# Binder design against a RimJ/RimL family N-acetyltransferase

The target was a protein N-acetyltransferase of the RimJ/RimL family, from Halobacteria.

Target sequence: MADTTVVSSERVSLRPVERDDAEFMQRSTTDPEIRVPLGSTQPSNSHQSETFIEETLEGGDGVSLVVETDDESIGLVAVKSLDQARPELVYWLVPEYHGEGYGSEAVGLFVDYLFRTHDCRGLHARVFDFNDGSQDVVRGLGFTEEGRFREARFVDGDYVDVVHFGLLRREWQAR

Starting minibinder sequence: SEEERRERYKEVMRDILIKNLGYSPEEAEEQVKAFKSLEDPEYFEEVIAKELLEIVKNDPEARKKLLEAVR

The predicted pose of the binder on its target:
């Protein structure tokens, strides 16, 4: 197995998504602790997960990297498209790794990679109001709450607020 | 022009916030001014408009105005 690490920090490394990650990626559509905060509504079978990697991740112009610690896959960081001025971040960790700073470390590493490698002027994230962990990650990295759409999405039986966060390149560079 | 698009998008967003989400005019203006990403018209077209379309899915007049604004 070749080492495909793109960037790393003290505890985490980021590597490209491979087709063999299909079962791991499938968890984001089936595990309620992952799919609900993501707003995922259509669970994928194995074939659909493989197709998603092939057609959407490999076929698109975004970046999708697996978060690893100690050679174990623990999550994903991604942007769907890099031809936007403020690409949208998507990120999740398996529940076993919540609350220990891995999310902040992984997302921070990814943000730094994006701003060093691509000319985007900023980044954007959308987080549901109940997802305190995800909001804490982006706030801790210096994202600013830019807006809030009250009761804008139906998620897990309730209408929830969608909170929009933004980070400018110059704000990241000033840290 | 991008400036004409920015002003048009801010106006349609403000109207939707008031009518469809129950903001006061003051709250809507504050949110539009604070929303830094609205300085990028492509961000509105690619991200915000999709969010607003979901919000107004049961309001045909608001939906029509939004689609006309981003055309």
């Amino acid at each position: 197995m070749a080492d495909t690490t793109v960037v790393s920090s003290e505890r985490v490394s980021l590597r490209p998504v491979e087709r063999d990650d299909a079962e791991f990626m499938q968890r984001s559509t089936t595990d309620p602790e992952i799919r609900v905060p993501l707003g995922s509504t259509q669970p994928s079978n194995s074939h659909q997960s493989e197709t998603f990697i092939e057609e959407t991740l490999e076929g698109g112009d975004g970046v999708s990297l697996v978060v690893e610690t100690d050679d174990e896959s623990i999550g994903l960081v991604a942007v769907k498209s890099l031809d936007q001025a403020r690409p949208e971040l998507v990120y999740w960790l398996v529940p076993e790794y919540h609350g220990e700073g891995y999310g902040s470390e992984a997302v921070g590493l990814f943000v730094d990679y994006l701003f060093r490698t691509h000319d985007c002027r900023g980044l954007h994230a959308r987080v549901f109001d109940f997802n305190d962990g995800s909001q804490d990650v982006v706030r801790g990295l210096g994202f600013t709450e830019e807006g809030r759409f009250r009761e804008a999405r139906f998620v897990d039986g309730d209408y929830v607020d969608v909170v929009h966060f933004g980070l400018l390149r110059r704000e990241w560079q000033a840290r | 022009s991008e400036e004409e698009r920015r002003e048009r998008y801010k106006e349609v967003m403000r109207d939707i916030l008031i009518k469809n989400l129950g903001y006061s005019p003051e709250e809507a203006e504050e949110q539009v001014k604070a929303f830094k990403s609205l300085e990028d018209p492509e961000y509105f077209e690619e991200v915000i408009a999709k969010e607003l379309l979901e919000i107004v899915k049961n309001d045909p007049e608001a939906r029509k105005k939004l689609l006309e604004a981003v055309r």

All structures and binding outcomes here were computed, and none was checked by experiment.

## Candidate 1: p.Ile55Leu

Applied to the starting design, p.Ile55Leu was predicted to disfavor binding. Ile55, in the binder's third helix, had rested against target Phe149 and Ala152. The leucine variant could not be placed reliably on the target, so its contacts were unknown.

Leucine matches isoleucine in size but branches one carbon farther from the backbone. The result suggested that this hydrophobic patch was sensitive to side-chain shape. The starting design remained the incumbent, the best design so far.

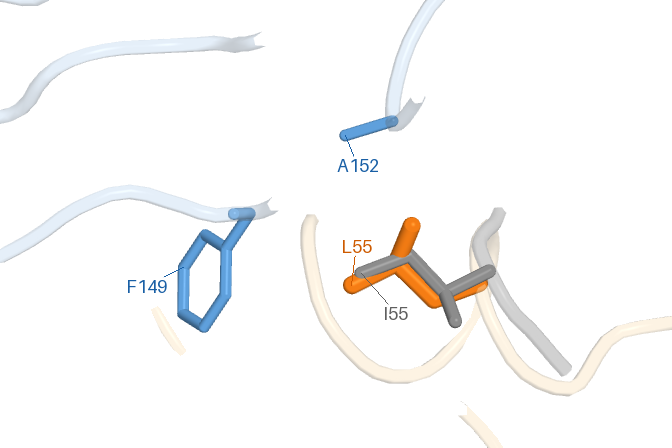
The p.Ile55Leu change beside target Phe149 and Ala152, with the old side chain in gray, the new one in orange and target residues in blue. The close-ups each come from a single predicted structure, whose polar contacts are dashed; some don't hold up in repeat predictions, and the text doesn't count them.

## Candidate 2: p.Ser37Asn

The p.Ser37Asn change probably improved binding, and the predicted gain was large. Ser37, in the loop between the binder's second and third helices, had hydrogen-bonded to target Arg86 and Glu146. Asn37 kept only the bond to Glu146, but its neighbors gained contacts: binder Lys36 formed a backbone-to-backbone hydrogen bond with target Glu146, and binder Asp40 formed a salt bridge with target Arg86.

Farther away, binder Leu21 shifted from target Phe149 to Ala152, binder Tyr23 lost its hydrogen bond to the backbone of target Arg148, and binder Tyr43 stopped packing against target His124. The longer amide side chain may have settled the loop in a position that outweighed these losses. The variant became the incumbent.

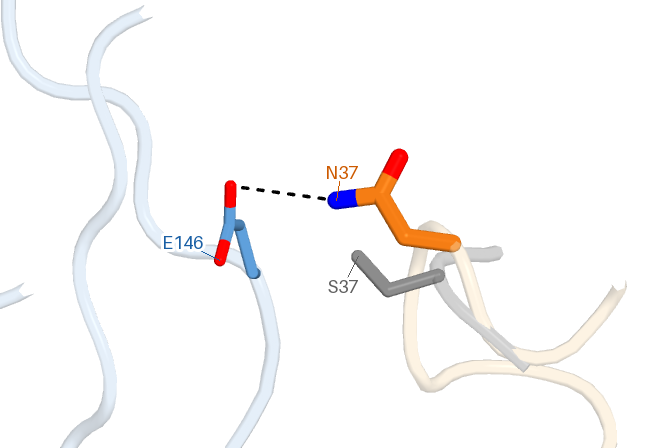
The p.Ser37Asn change beside target Glu146, with the old binder laid onto the new pose.

## Candidate 3: p.Glu51Tyr

When p.Glu51Tyr was put into the binder, predicted affinity for the target fell sharply. From the third helix, binder Glu51 had formed salt bridges with target Arg126 and Arg153, hydrogen-bonded to target His164, and lain against target Phe149, Val162 and His164.

Tyrosine preserved that packing and also leaned on Arg126, but the salt bridges and hydrogen bond disappeared. A neutral ring was apparently a poor substitute for a carboxylate beside the target's arginines. The change was dropped.

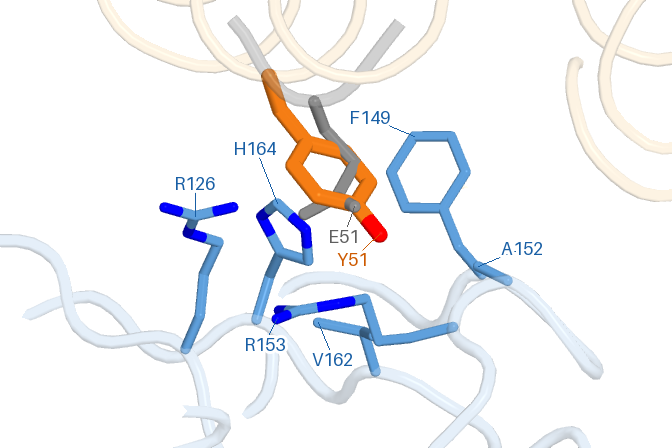
The p.Glu51Tyr change among target Arg126, Phe149, Ala152, Arg153, Val162 and His164.

## Candidate 4: p.Lys36Asn

The p.Lys36Asn variant was compared with the incumbent, and its predicted binding was judged far worse. Binder Lys36 had stretched along target Thr144 and Glu146 while its backbone bonded to that of Glu146. Asn36 made no lasting contact, and its loop neighbor Asn37 lost its own hydrogen bond to target Glu146.

Lysine offers a long hydrocarbon stem as well as a charge. That stem may have helped hold the loop against the target's strand, although asparagine could also have altered the loop's shape. Lys36 was retained.

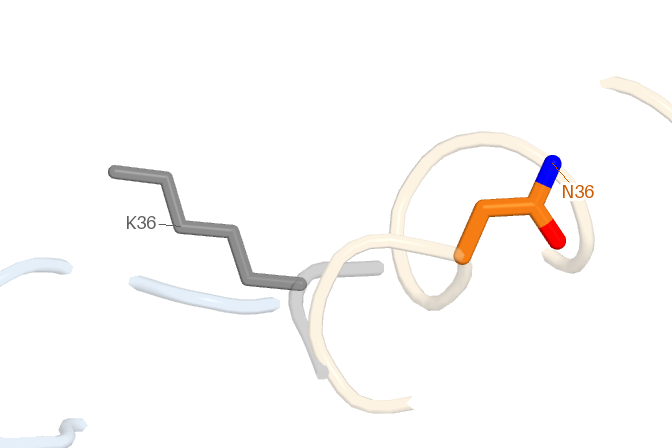
The p.Lys36Asn change, with the old binder laid onto the new pose and no target residue near enough to draw.

## Candidate 5: p.Asn37Pro

Here p.Asn37Pro greatly lowered predicted binding. The binder's loop residue gave up its hydrogen bond to target Glu146 and instead touched target His124. Binder Tyr43 likewise moved its packing from Glu146 to His124. Binder Lys36 lost its backbone bond to target Glu146, and binder Glu46 no longer packed against target Ala85.

Proline restricts the backbone and cannot donate a hydrogen bond, so it plausibly disrupted the loop arrangement around Glu146. The incumbent kept Asn37.

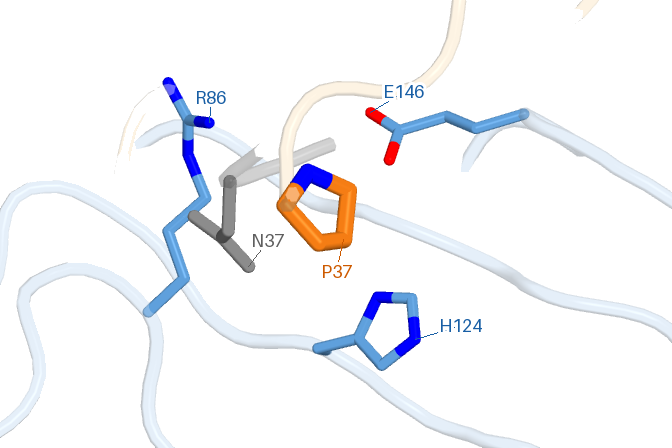
The p.Asn37Pro change near target Arg86, His124 and Glu146, with the old binder laid onto the new pose.

## Candidate 6: p.Ile48Val

Applied to the incumbent, p.Ile48Val was predicted to be roughly binding-neutral. Ile48, in the binder's third helix, had pressed against target Phe149, which the shorter valine only grazed. Binder Glu51 also lost its salt bridge to target Arg153.

Neither contact therefore seemed essential, perhaps because other binder residues still covered Phe149 and Glu51 still paired with target Arg126. With no gain to show, the change was not carried forward.

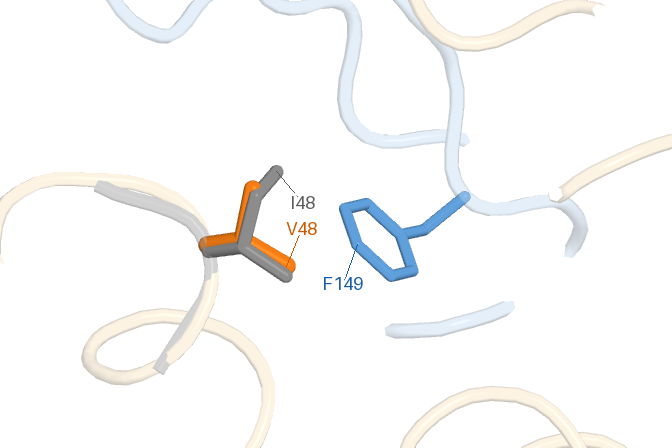
The p.Ile48Val change beside target Phe149.

## Candidate 7: p.Val56Ile

According to the prediction, p.Val56Ile probably made no difference to binding. Neither valine nor isoleucine at this position in the binder's third helix made persistent contact with the target, so the extra carbon presumably had nothing to add to the interface. The incumbent stood.

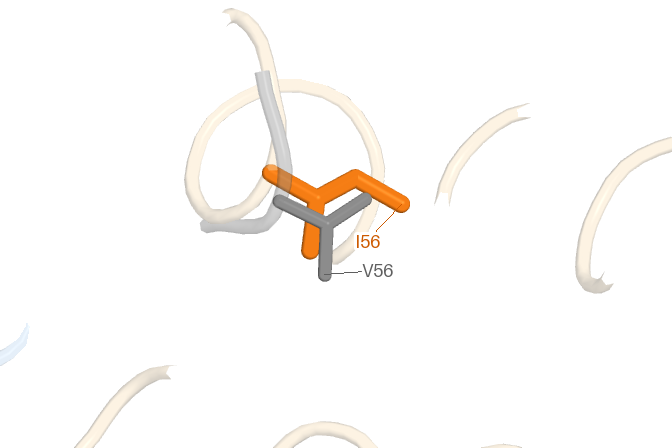
The p.Val56Ile change, with no target residue close enough to show.

## Candidate 8: p.Glu27Trp, p.Glu46Leu and p.Val47Asn

When p.Glu27Trp, p.Glu46Leu and p.Val47Asn were put into the binder together, predicted affinity fell steeply. Glu27, in the binder's second helix, had formed a salt bridge with target Arg150. In the third helix, binder Glu46 had lain against target Gln84 and Ala85 and hydrogen-bonded to the target backbone at Ala85 and Arg86, while binder Val47 had touched target His124.

The variant yielded no dependable model of the complex. It replaced carboxylates that had polar partners with hydrophobic groups and made a packing residue polar. Any of these changes could have hurt, and all were discarded.

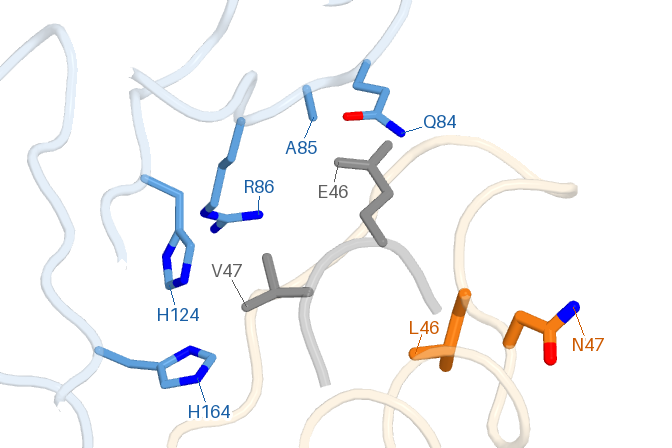
The p.Glu46Leu and p.Val47Asn changes near target Gln84, Ala85, Arg86, His124 and His164, with the variant laid onto the earlier pose.

## Candidate 9: p.Glu27Asp, p.Phe35Val and p.Tyr43Asp

The variant carrying p.Glu27Asp, p.Phe35Val and p.Tyr43Asp was weighed against the incumbent, and its computed binding was judged much worse. Binder Glu27 had paired with target Arg150. Phe35, in the binder's loop, had covered target Glu146, Gly147, Phe149 and His164. Tyr43, in its third helix, had rested on target Arg86 and Glu146 and hydrogen-bonded to the latter.

The variant's position on the target was uncertain. A shorter reach toward Arg150, the loss of aromatic surface and a new negative charge near Glu146 were all possible causes that this candidate could not separate. The incumbent was unchanged.

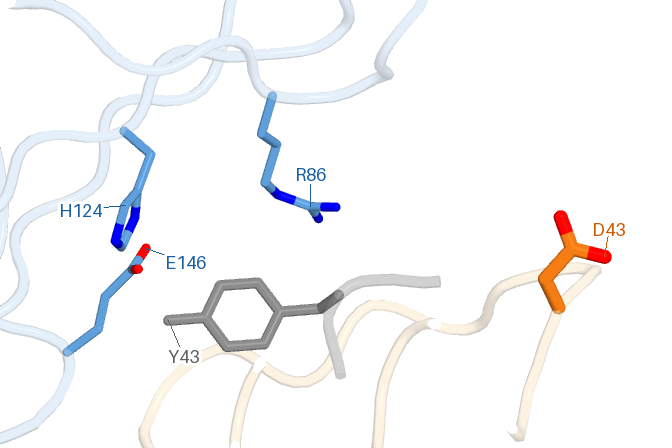
The p.Tyr43Asp change near target Arg86, His124 and Glu146, with the variant laid onto the earlier pose.

## Candidate 10: p.Glu51Leu

Here p.Glu51Leu lowered predicted binding by a wide margin. No reliable bound arrangement emerged, but leucine could not have supplied the salt bridges that binder Glu51 made with target Arg126 and Arg153, or its hydrogen bond to target His164.

Both an aromatic and an aliphatic replacement had now fared badly, which suggested that packing alone was insufficient at this position. Glu51 stayed.

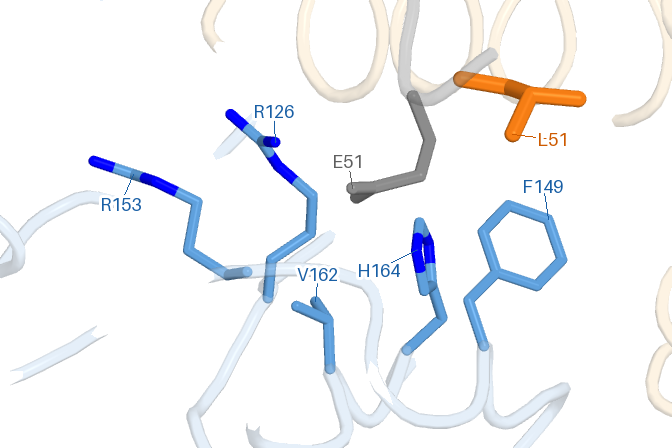
The p.Glu51Leu change among target Arg126, Phe149, Arg153, Val162 and His164.

## Candidate 11: p.Val47Met

Applied to the incumbent, p.Val47Met was predicted to disfavor binding strongly. Like valine, methionine at this third-helix position touched target His124, and binder Tyr43 now did so too. However, binder Glu46 lost its packing against target Ala85 and its hydrogen bond to the backbone of target Arg86, while binder Glu51 lost its salt bridge to target Arg153.

The longer side chain may have displaced its neighbors. Since losing the Arg153 bridge had been tolerated with p.Ile48Val, the disturbance around Glu46 seemed the likelier cause. Val47 was kept.

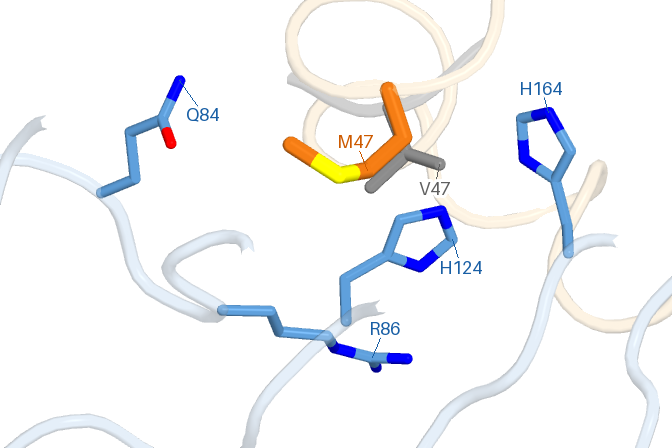
The p.Val47Met change near target Gln84, Arg86, His124 and His164.

## Candidate 12: p.Asp15Glu, p.Ala34Leu and p.Phe35Val

Together, p.Asp15Glu, p.Ala34Leu and p.Phe35Val probably impaired binding, with a large predicted loss. Position 15, in the binder's first helix, had no stable target contact before or after. In the second helix, binder Ala34 had brushed target Glu146, and leucine merely brushed Glu146 and Gly147.

The broad contact of binder Phe35 shrank to a faint touch between Val35 and target Glu146. Binder Ile55 also came away from target Phe149, and binder Glu51 lost its bridge to target Arg153. Removal of the ring, shared with candidate 9, was a plausible cause but had not been tested alone. None of the changes was adopted.

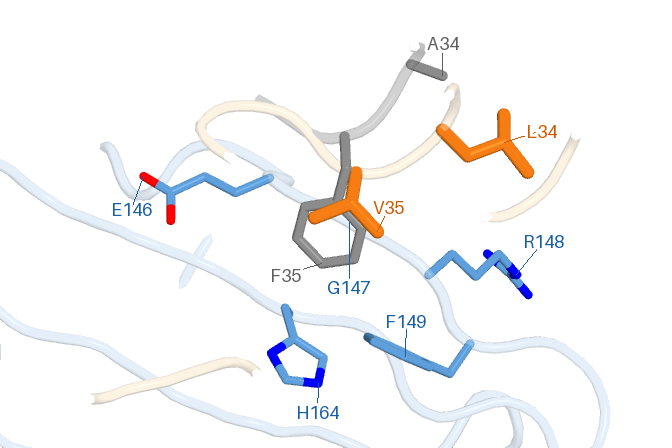
The p.Phe35Val and p.Ala34Leu changes beside target Glu146, Gly147, Arg148, Phe149 and His164.

## Candidate 13: p.Tyr43Gln

When p.Tyr43Gln was put into the binder, expected affinity dropped a long way. Binder Tyr43 had combined packing against target Arg86 and Glu146 with a hydrogen bond to Glu146. The modelled complex with glutamine was too uncertain to reveal new contacts.

Glutamine can also form hydrogen bonds, so the loss pointed toward a need for tyrosine's flat ring or its rigid reach. The incumbent kept Tyr43.

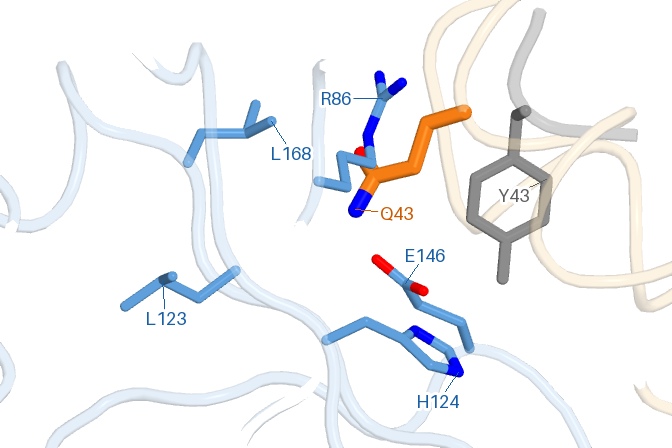
The p.Tyr43Gln change near target Arg86, Leu123, His124, Glu146 and Leu168, with the variant laid onto the earlier pose.

## Candidate 14: p.Phe35Trp

The p.Phe35Trp variant was set against the incumbent, and its predicted binding was judged better. In the binder's loop, tryptophan preserved phenylalanine's contacts with target Glu146, Gly147, Phe149 and His164 and extended them to Arg148. Binder Leu21 also regained contact with target Phe149.

Because glycine has no side chain, target Gly147 probably left room for a broad ring to lie close to the strand. That reading also fitted the poor results of both combinations containing Val35. This variant, carrying Trp35 and Asn37, became the incumbent.

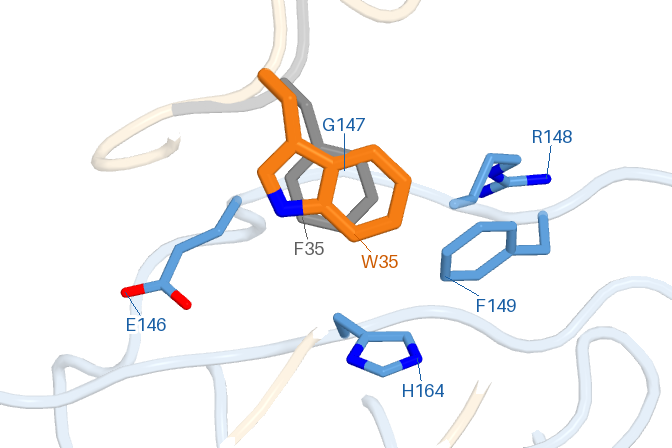
The p.Phe35Trp change beside target Glu146, Gly147, Arg148, Phe149 and His164.

## Candidate 15: p.Asp15Glu

Here p.Asp15Glu kept predicted binding about steady. The change preserved a negative charge in the binder's first helix, and neither side chain engaged the target consistently. Although the incumbent had changed since candidate 12, this result suggested that the earlier loss arose at binder position 34, position 35 or both. Asp15 remained.

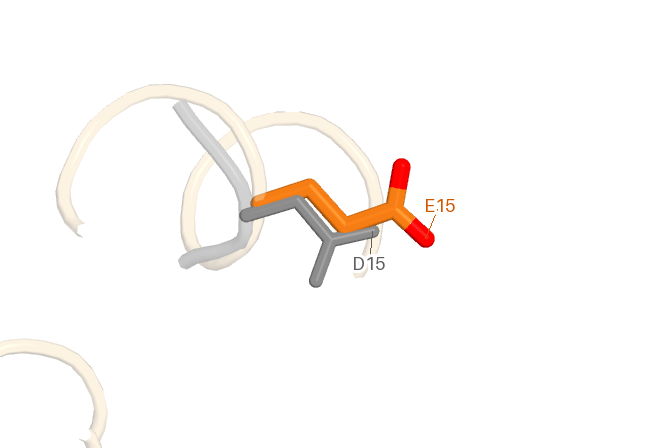
The p.Asp15Glu change, with no target residue near enough to appear.

## Candidate 16: p.Gln31Asn, p.Lys50Pro and p.Val56Ala

In combination, p.Gln31Asn, p.Lys50Pro and p.Val56Ala probably improved binding, according to the prediction. In the binder's second helix, Asn31 maintained the hydrogen bond that glutamine had made to the backbone of target Arg148. In the third helix, Pro50 gave up lysine's hydrogen bond to target Gln84, and neither it nor Ala56 made lasting contact with the target.

Packing was also lost between binder Leu21, Tyr23 and Lys36 and target Phe149, Arg150 and Thr144, respectively. The contacts did not explain the gain, and no single change could be credited. All three were carried forward.

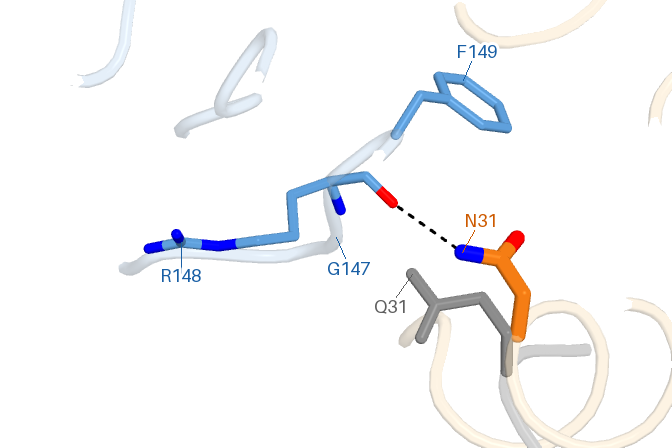
The p.Gln31Asn change beside target Gly147, Arg148 and Phe149.

## The resulting design

The best design overall combined p.Gln31Asn, p.Phe35Trp, p.Ser37Asn, p.Lys50Pro and p.Val56Ala. Its predicted binding was far better than that of the starting design, and its interface was modelled with confidence.

Final sequence: SEEERRERYKEVMRDILIKNLGYSPEEAEENVKAWKNLEDPEYFEEVIAPELLEIAKNDPEARKKLLEAVR

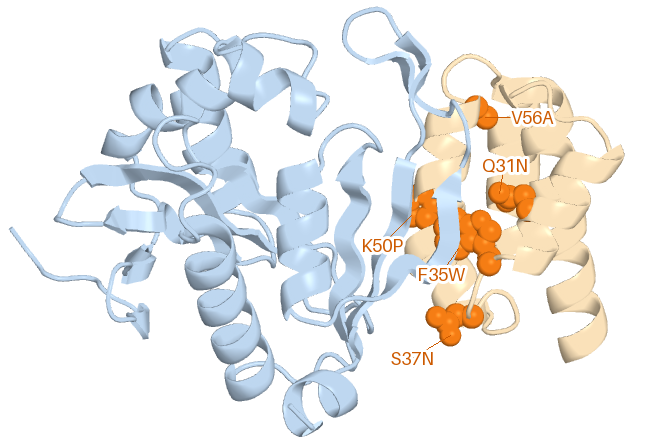
The whole final complex, with the target in pale blue, the binder in pale orange and side chains that differ from the start as orange spheres.

## What this target wanted from a binder

The predictions favored hydrophobic cover over target Phe149 and Ala152, supplied by binder Met13, Leu17, Leu21, Trp35, Leu52 and Ile55. Position 35 did best with a large aromatic ring along the target's Glu146 to Phe149 strand, and position 55 did better with isoleucine than leucine.

Around that patch, they favored specific polar partners. Binder Lys36, Asn37 and the aromatic Tyr43 converged on target Glu146. Binder position 51 called for a carboxylate facing target Arg126 and His164, whereas its bridge to Arg153 appeared dispensable. A compact valine suited binder position 47, next to the Glu46 that bonded to the target's loop backbone. Binder Glu27, Asp40 and Glu42 paired with target Arg150, Arg86 and Arg121, respectively, although their individual value was not tested.

The predictions argued against replacing binder Glu51 with a neutral packing residue, shortening Lys36 to asparagine, placing proline at 37, lengthening Val47 to methionine or removing the ring at 43. Combined changes also cast doubt on valine at 35. Conservative changes away from the interface, at binder positions 15 and 56, offered no predicted benefit on their own.